Minibinder variants against Chlamydia phosphoglycolate phosphatase

The target is phosphoglycolate phosphatase from Chlamydia.

Target sequence: MRLDSYEVYFFDLDGLLIDTEPLFYQACLETWRKYKVSVELSFSQYYSLAMQGRERFQEALIQLFPETRAFFPSYFLDRDRCYHDLLSCEQIQLMPGVETFLSLLEGKCLGVVTNSSKESTLRIRKEYPVLECMQFWITREEYARPKPAPDSYRLAWNRFVREGDHVIGFEDSVKGLQALAGIPATMVAINAARSLEQTQSLFPGKEYYYFPSLELLCSCLQNH

Starting binder sequence: MSLAEELRRLSQTPYAIKYHKKISEAVERGDEAEAREYEDAFLRRFASGENPTLDDVDEVGRQ

Folding the sequences together gives this model.
Amino acid sequence: MRLDSYEVYFFDLDGLLIDTEPLFYQACLETWRKYKVSVELSFSQYYSLAMQGRERFQEALIQLFPETRAFFPSYFLDRDRCYHDLLSCEQIQLMPGVETFLSLLEGKCLGVVTNSSKESTLRIRKEYPVLECMQFWITREEYARPKPAPDSYRLAWNRFVREGDHVIGFEDSVKGLQALAGIPATMVAINAARSLEQTQSLFPGKEYYYFPSLELLCSCLQNH
Amino acid sequence: MSLAEELRRLSQTPYAIKYHKKISEAVERGDEAEAREYEDAFLRRFASGENPTLDDVDEVGRQ
Repeated sequence: MRLDSYEVYFFDLDGLLIDTEPLFYQACLETWRKYKVSVELSFSQYYSLAMQGRERFQEALIQLFPETRAFFPSYFLDRDRCYHDLLSCEQIQLMPGVETFLSLLEGKCLGVVTNSSKESTLRIRKEYPVLECMQFWITREEYARPKPAPDSYRLAWNRFVREGDHVIGFEDSVKGLQALAGIPATMVAINAARSLEQTQSLFPGKEYYYFPSLELLCSCLQNH
Repeated sequence: MSLAEELRRLSQTPYAIKYHKKISEAVERGDEAEAREYEDAFLRRFASGENPTLDDVDEVGRQ
């Protein structure tokens, strides 16, 4: 297999390289519990809302649980504090196939573009040295608006992409794909959720590929 | 074959799209065995350079 179609590779972090969404879910439930507001969501319900971005998540949660409206001025800050506490004491896992996939990209320009804080990324990098193959990390502090706004990807593009480079980005969420669509990169959606299969129509004129998992993509590439 | 060519072959044919849909549906139901069955079928038929017909996909899915 020759992997020479692209010079620069952008990777999302949460839900693509590292399985952090269960911790975000736990932080969500714990935060509402501390507010003493009943928010009953399964992980599947949580995840389908969260992948749309904070604005959409807030709108949906207020519709489902009107009492939550009063707490949204502080909710995301408090949820993020809870998440950081969980991250420091809970076991986290690489997404299946990540190590193998990154090994196929040896020698390429690889970088992470994430809504996560620098602090969170340093904690994860300490646990998973394989992620040090990344030549750059664009974290939440470096740009004005989080995904789905394109600010993070436009910063990465302006900083690391040369004229003539072909660029490819890997994302697991609707908000991430929306952000990625703000630069001229090939888009790869990685998630088993059918909503990502169906989102191709939101990106007319974009080179867009969908796979249910990174593990499946790796297996396909290795079997040529 | 380049990564771009592989991505097109493995994801954009009507046939690949149908396998990915079957895998996704099984995962959403929590049926790991069914998801693996479709993953294995996809790997055997497509990743090895084969291009099975849409009828072949329908037969796997008519379990």

All structures and binding effects here come from computation, and none has been measured.

Design 1 takes the starting binder as its template and makes the mutation L7→V in helix 1, where the leucine rests against target Y209 and L217. The change is predicted to hurt binding badly. No reliable bound arrangement emerges. Valine is shorter and less suited to a helix, so it probably fills this hydrophobic site poorly.

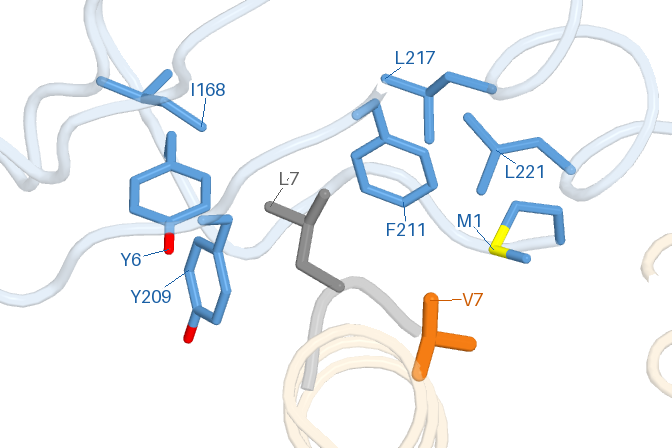
L7→V overlaid on the template's pose, with the old side chain in gray, the new one in orange and target residues, including Y209, F211 and L217, in blue. These views use one predicted model apiece and draw its polar contacts as dashes; some don't hold up in repeat predictions, and the text doesn't count them.

Design 2 carries I17→H in helix 2, where the isoleucine only grazes target E197. Predicted binding comes out far weaker than for the template. The binder cannot be placed with confidence. So slight a contact does not explain this, though the isoleucine may support the binder's own fold.

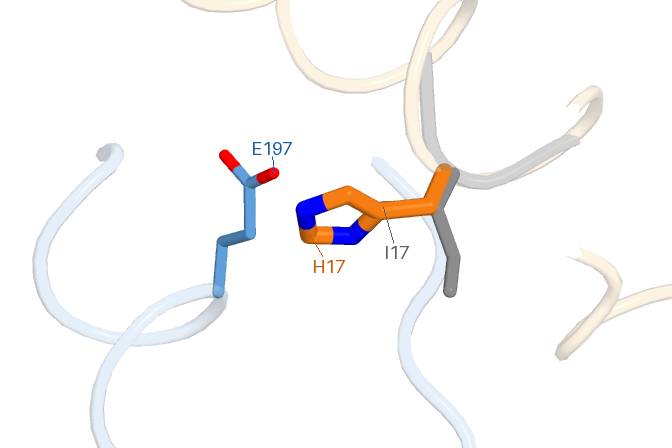
I17→H overlaid on the template's pose, beside target E197.

Design 3 makes S11→R in helix 1. The serine lies just within reach of target Y209, Y210 and F211. There is reason to expect that the mutation makes binding much weaker. The complex is left uncertain, plausibly because a long, charged side chain has no room against this aromatic stretch of strand.

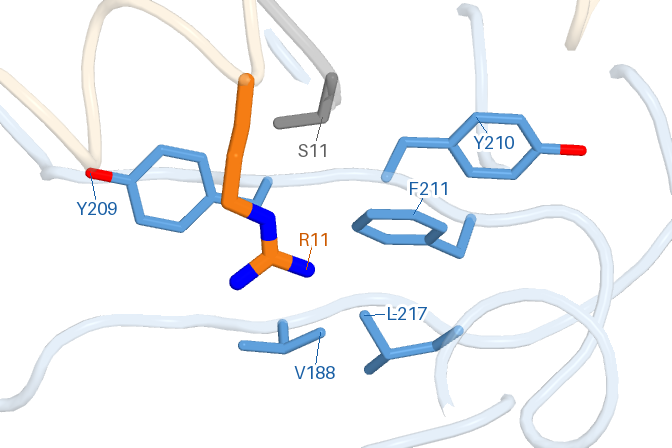
S11→R overlaid on the template's pose, near target Y209, Y210 and F211.

Design 4 tries A47→G in helix 3, where the alanine sits against target C220. The binder carrying it is predicted to outperform the template. The glycine only brushes target C220, N223 and H224, so added contact is an unlikely cause. Losing the methyl group may let the helix settle more comfortably. A47→G joins the template.

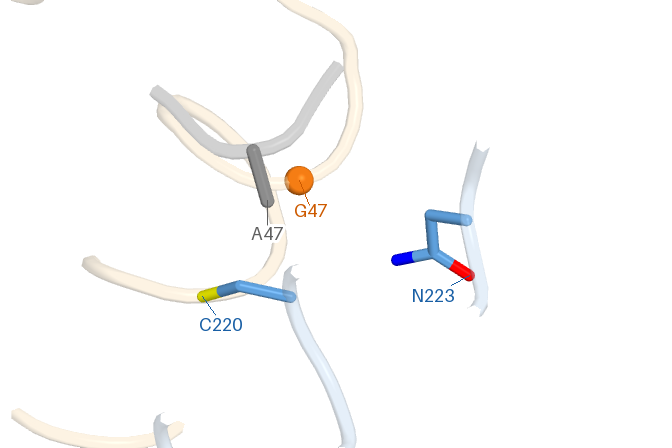
A47→G with target C220 and N223.

Design 5 combines I17→R in helix 2 with E39→D in helix 3. The old residues lightly touch target E197 and L216, respectively. In terms of predicted binding, the pair is a large step backward. No dependable complex results. The two effects cannot be separated, although this is the second polar replacement of binder I17 to accompany such a loss.

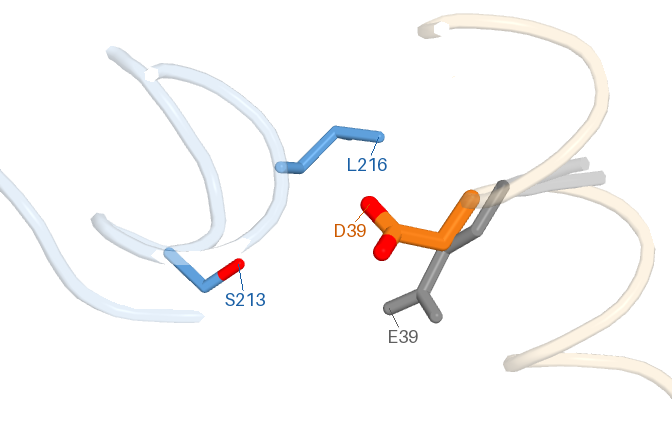
E39→D overlaid on the template's pose, with target S213 and L216.

Design 6 makes H20→W in helix 2. The histidine hydrogen bonds to the backbone of target Y210 and lies against Y210, F211 and P212. The change is computed to hurt binding severely. The binder's placement becomes unreliable. The larger indole probably cannot reproduce both the fit and the hydrogen bond of the histidine ring.

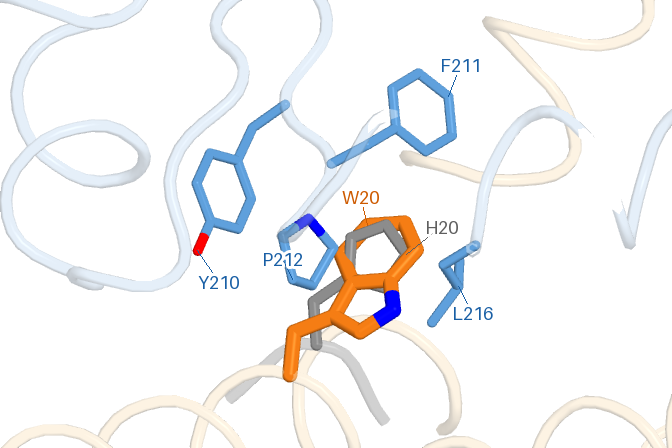
H20→W with target Y210, F211, P212 and L216.

Design 7 carries S11→K, replacing a serine that in this template nestles against target Y209 and F211. Modelled binding comes out much weaker than for the template. As with arginine, there is no convincing bound structure, which supports the idea that this spot cannot house a long, charged side chain.

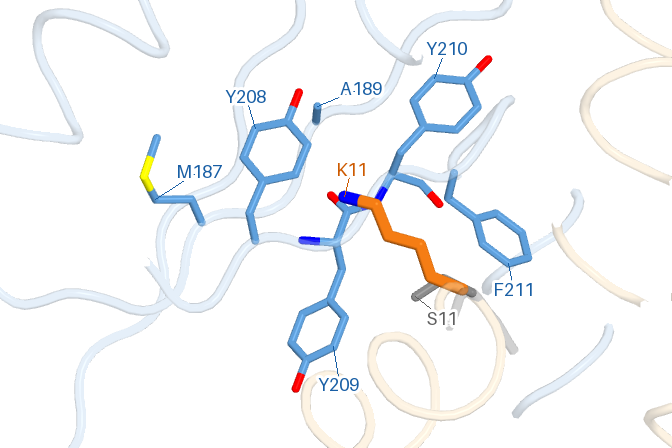
S11→K overlaid on the template's pose, near target Y208, Y209, Y210 and F211.

Design 8 makes L43→V in helix 3, where the leucine contacts target S219 and C220. The mutation is expected to make binding stronger. Valine keeps the contact with S219 and gives up C220. As at binder position 47, less bulk may let helix 3 sit better against the target helix. L43→V is carried forward.

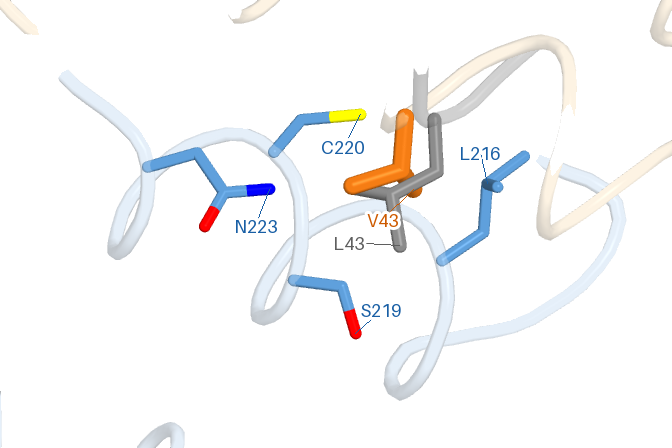
L43→V with target L216, S219, C220 and N223.

Design 9 pairs S11→W with V43→F. The serine touches target F211, and the valine target S219. This binder is predicted to underperform the template by a wide margin. It finds no well-defined position on the target. Both mutations put large rings where smaller residues seem preferred, so either could be crowding the interface.

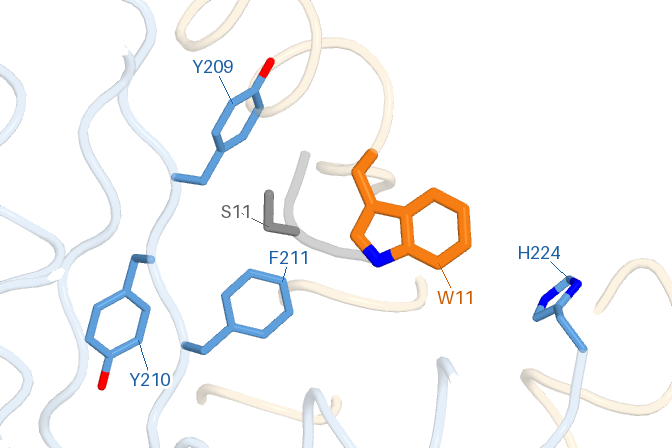
S11→W overlaid on the template's pose, with target Y209, Y210, F211 and H224.

Design 10 tries E37→R in helix 3, at a glutamate with no lasting target contact. For predicted binding, this is neither a gain nor a loss. The arginine also stays clear of the target, which probably explains why reversing the charge matters so little. The template keeps E37.

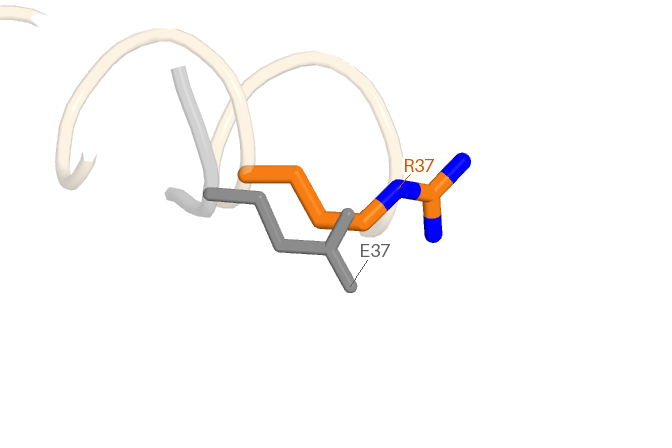
E37→R, with no target residue close enough to draw.

Design 11 makes K21→L in helix 2, where the lysine leans on target R194. The change is predicted to hurt binding. Leucine still touches R194, but the binder's M1 loses its contacts with target M1, R2 and L3. The link to that distant loss is unclear. Locally, a positive charge may be useful because target E197 is nearby.

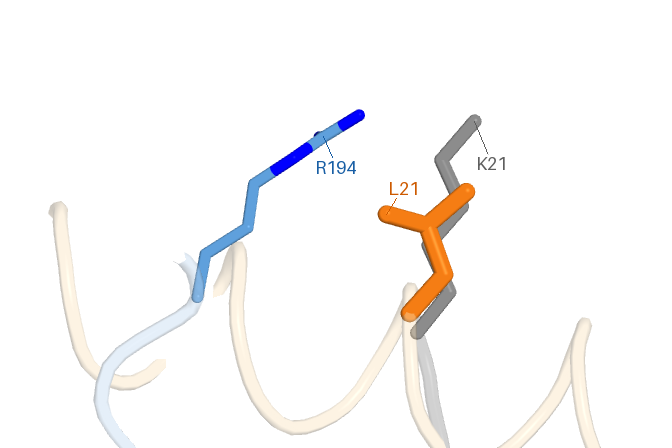
K21→L with target R194.

Design 12 carries Y15→A in helix 2, removing a tyrosine that makes no consistent contact with the target. Computed binding comes out stronger than for the template. The alanine makes none either, and binder E6 loses its hydrogen bond and packing with target H224, so the contacts do not account for the gain. Y15→A enters the template.

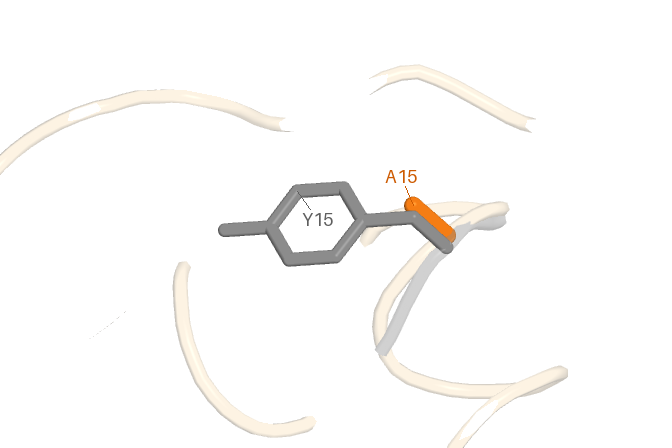
Y15→A, with no target residue within drawing range.

Design 13 makes R8→K in helix 1, where the arginine lies along target Y209. The expectation is that binding becomes neither stronger nor weaker. Lysine keeps that contact, and binder I23 picks up target L216. Either long, positive side chain seems able to cover the tyrosine ring. The template retains R8.

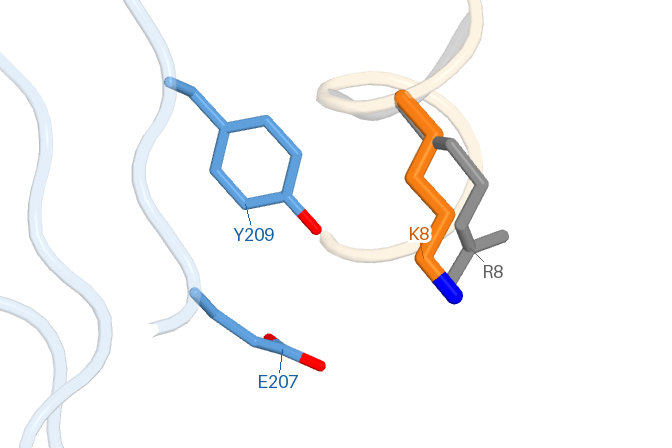
R8→K with target E207 and Y209.

Design 14 combines H20→R and V27→L in helix 2. The histidine holds the backbone of target Y210 and touches Y210 through P212, while the valine meets target A192. This binder is predicted to fall far short of the template. Arginine forms a salt bridge with target E197 and still touches Y210, but loses the hydrogen bond and the contacts with F211 and P212. Leucine finds no steady partner, and binder M1 lets go of the target's N-terminus. The new salt bridge apparently cannot repay these losses, though neither mutation can be blamed alone.

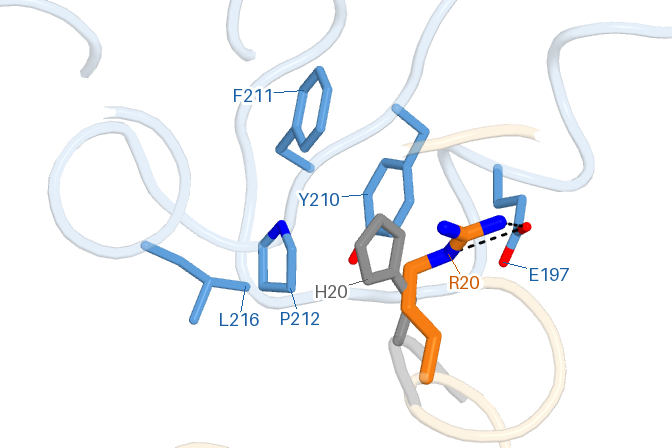
H20→R with target E197, Y210, F211, P212 and L216.

Design 15 makes S11→R on the current template, where the serine sits against target Y209 and F211. In terms of modelled binding, it is a large step backward. Again no trustworthy complex forms, suggesting that the mutations adopted elsewhere have opened no extra room here.

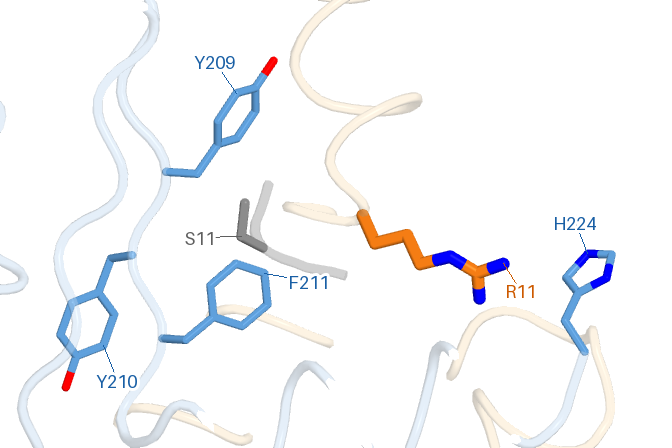
S11→R overlaid on the template's pose, with target Y209, Y210, F211 and H224.

Design 16 pairs K21→R with E37→R. The lysine touches the like-charged target R194, and the glutamate has no regular partner on the target. Together the changes are predicted to help binding. Binder R21 remains near R194 but forms a salt bridge with target E197. Binder R37 stays off the interface, and binder I23 gains contact with target L216. Since E37→R alone is neutral on an earlier template, K21→R and its salt bridge are the likelier cause. Both mutations are carried forward.

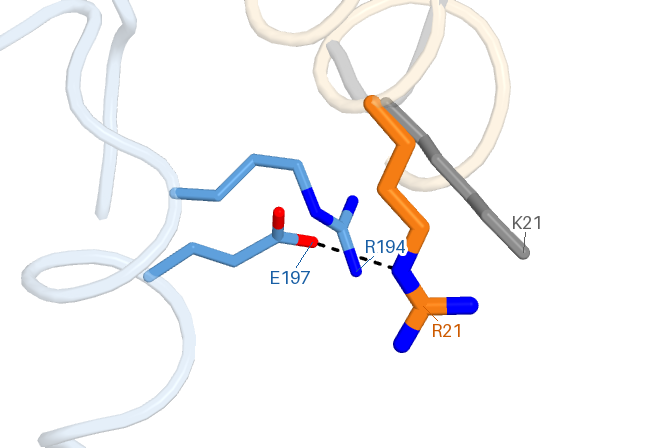
K21→R with target R194 and E197.

Design 17 combines L3→T in helix 1 with G47→L in helix 3. The binder's L3 tucks among target L3, Y6, Y9 and L221, and its backbone hydrogen bonds to target D4 and S5. The glycine skims target C220, N223 and H224. Predicted binding comes out far weaker than for the template. Threonine hydrogen bonds to target S5 and the R2 backbone but leaves the hydrophobic cluster, while the new leucine touches target N223. Binder M1 loses contacts at the target's N-terminus, where binder E6 and L7 now meet target M1. Lost burial at position 3 and added bulk at 47 could each contribute.

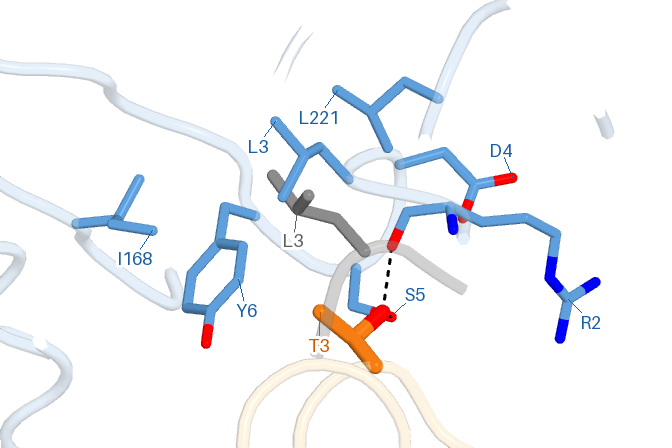
L3→T with target residues including R2, L3, S5, Y6 and L221.

Design 18 makes E25→K in helix 2, where the glutamate lies against target R194 and forms a salt bridge with it. The mutation is expected to leave binding about the same. Lysine has no stable target contact, binder S11 gains target Y209, and binder I23 loses target L216. The salt bridge may be worth little, as is common for exposed ion pairs. The template keeps E25.

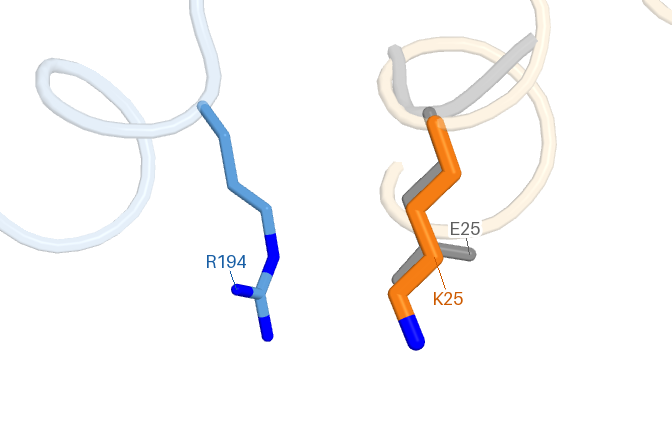
E25→K with target R194.

The best binder overall is design 16, which carries Y15→A, K21→R, E37→R, L43→V and A47→G. It is predicted to bind far better than the start, and its interface is modelled with confidence.

Final binder sequence: MSLAEELRRLSQTPAAIKYHRKISEAVERGDEAEARRYEDAFVRRFGSGENPTLDDVDEVGRQ

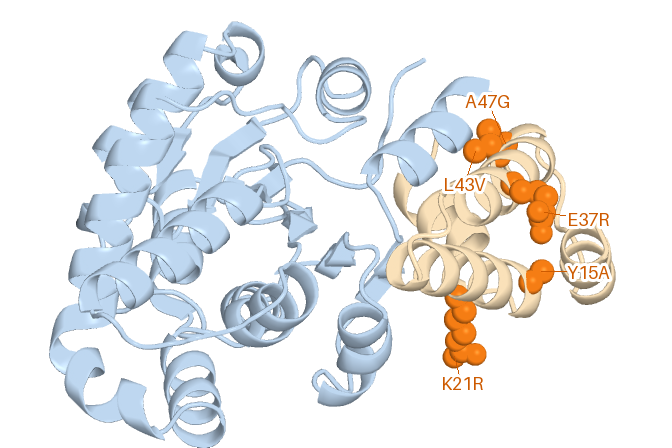
The whole final complex, with the target in pale blue, the binder in pale orange and the side chains that differ from the start as orange spheres.

The predictions favor a binder that covers the target's aromatic strand, Y209 to F211, and the hydrophobic surface beside it with closely fitting side chains. In helix 1, that means leucine rather than valine at position 7, probably leucine at 3, and a small residue such as serine at 11. Either arginine or lysine serves at 8. In helix 2, they favor histidine at 20, bonded to the backbone of target Y210, and arginine at 21, within reach of target E197. Isoleucine at 17 and alanine at 15 are also preferred, for reasons the contacts do not reveal. In helix 3, the smaller valine at 43 and glycine at 47 suit the surface around target S219 and C220.

Binder L10 and F42 add hydrophobic contacts in the model, and binder Q12, S24 and E28 hydrogen bond to the target backbone, but these positions are untested. Charge at binder positions 25 and 37 appears to matter little. The predictions argue against long or bulky residues at 11, polar ones at 17, larger replacements for the histidine at 20, and leucine in place of the positive residue at 21.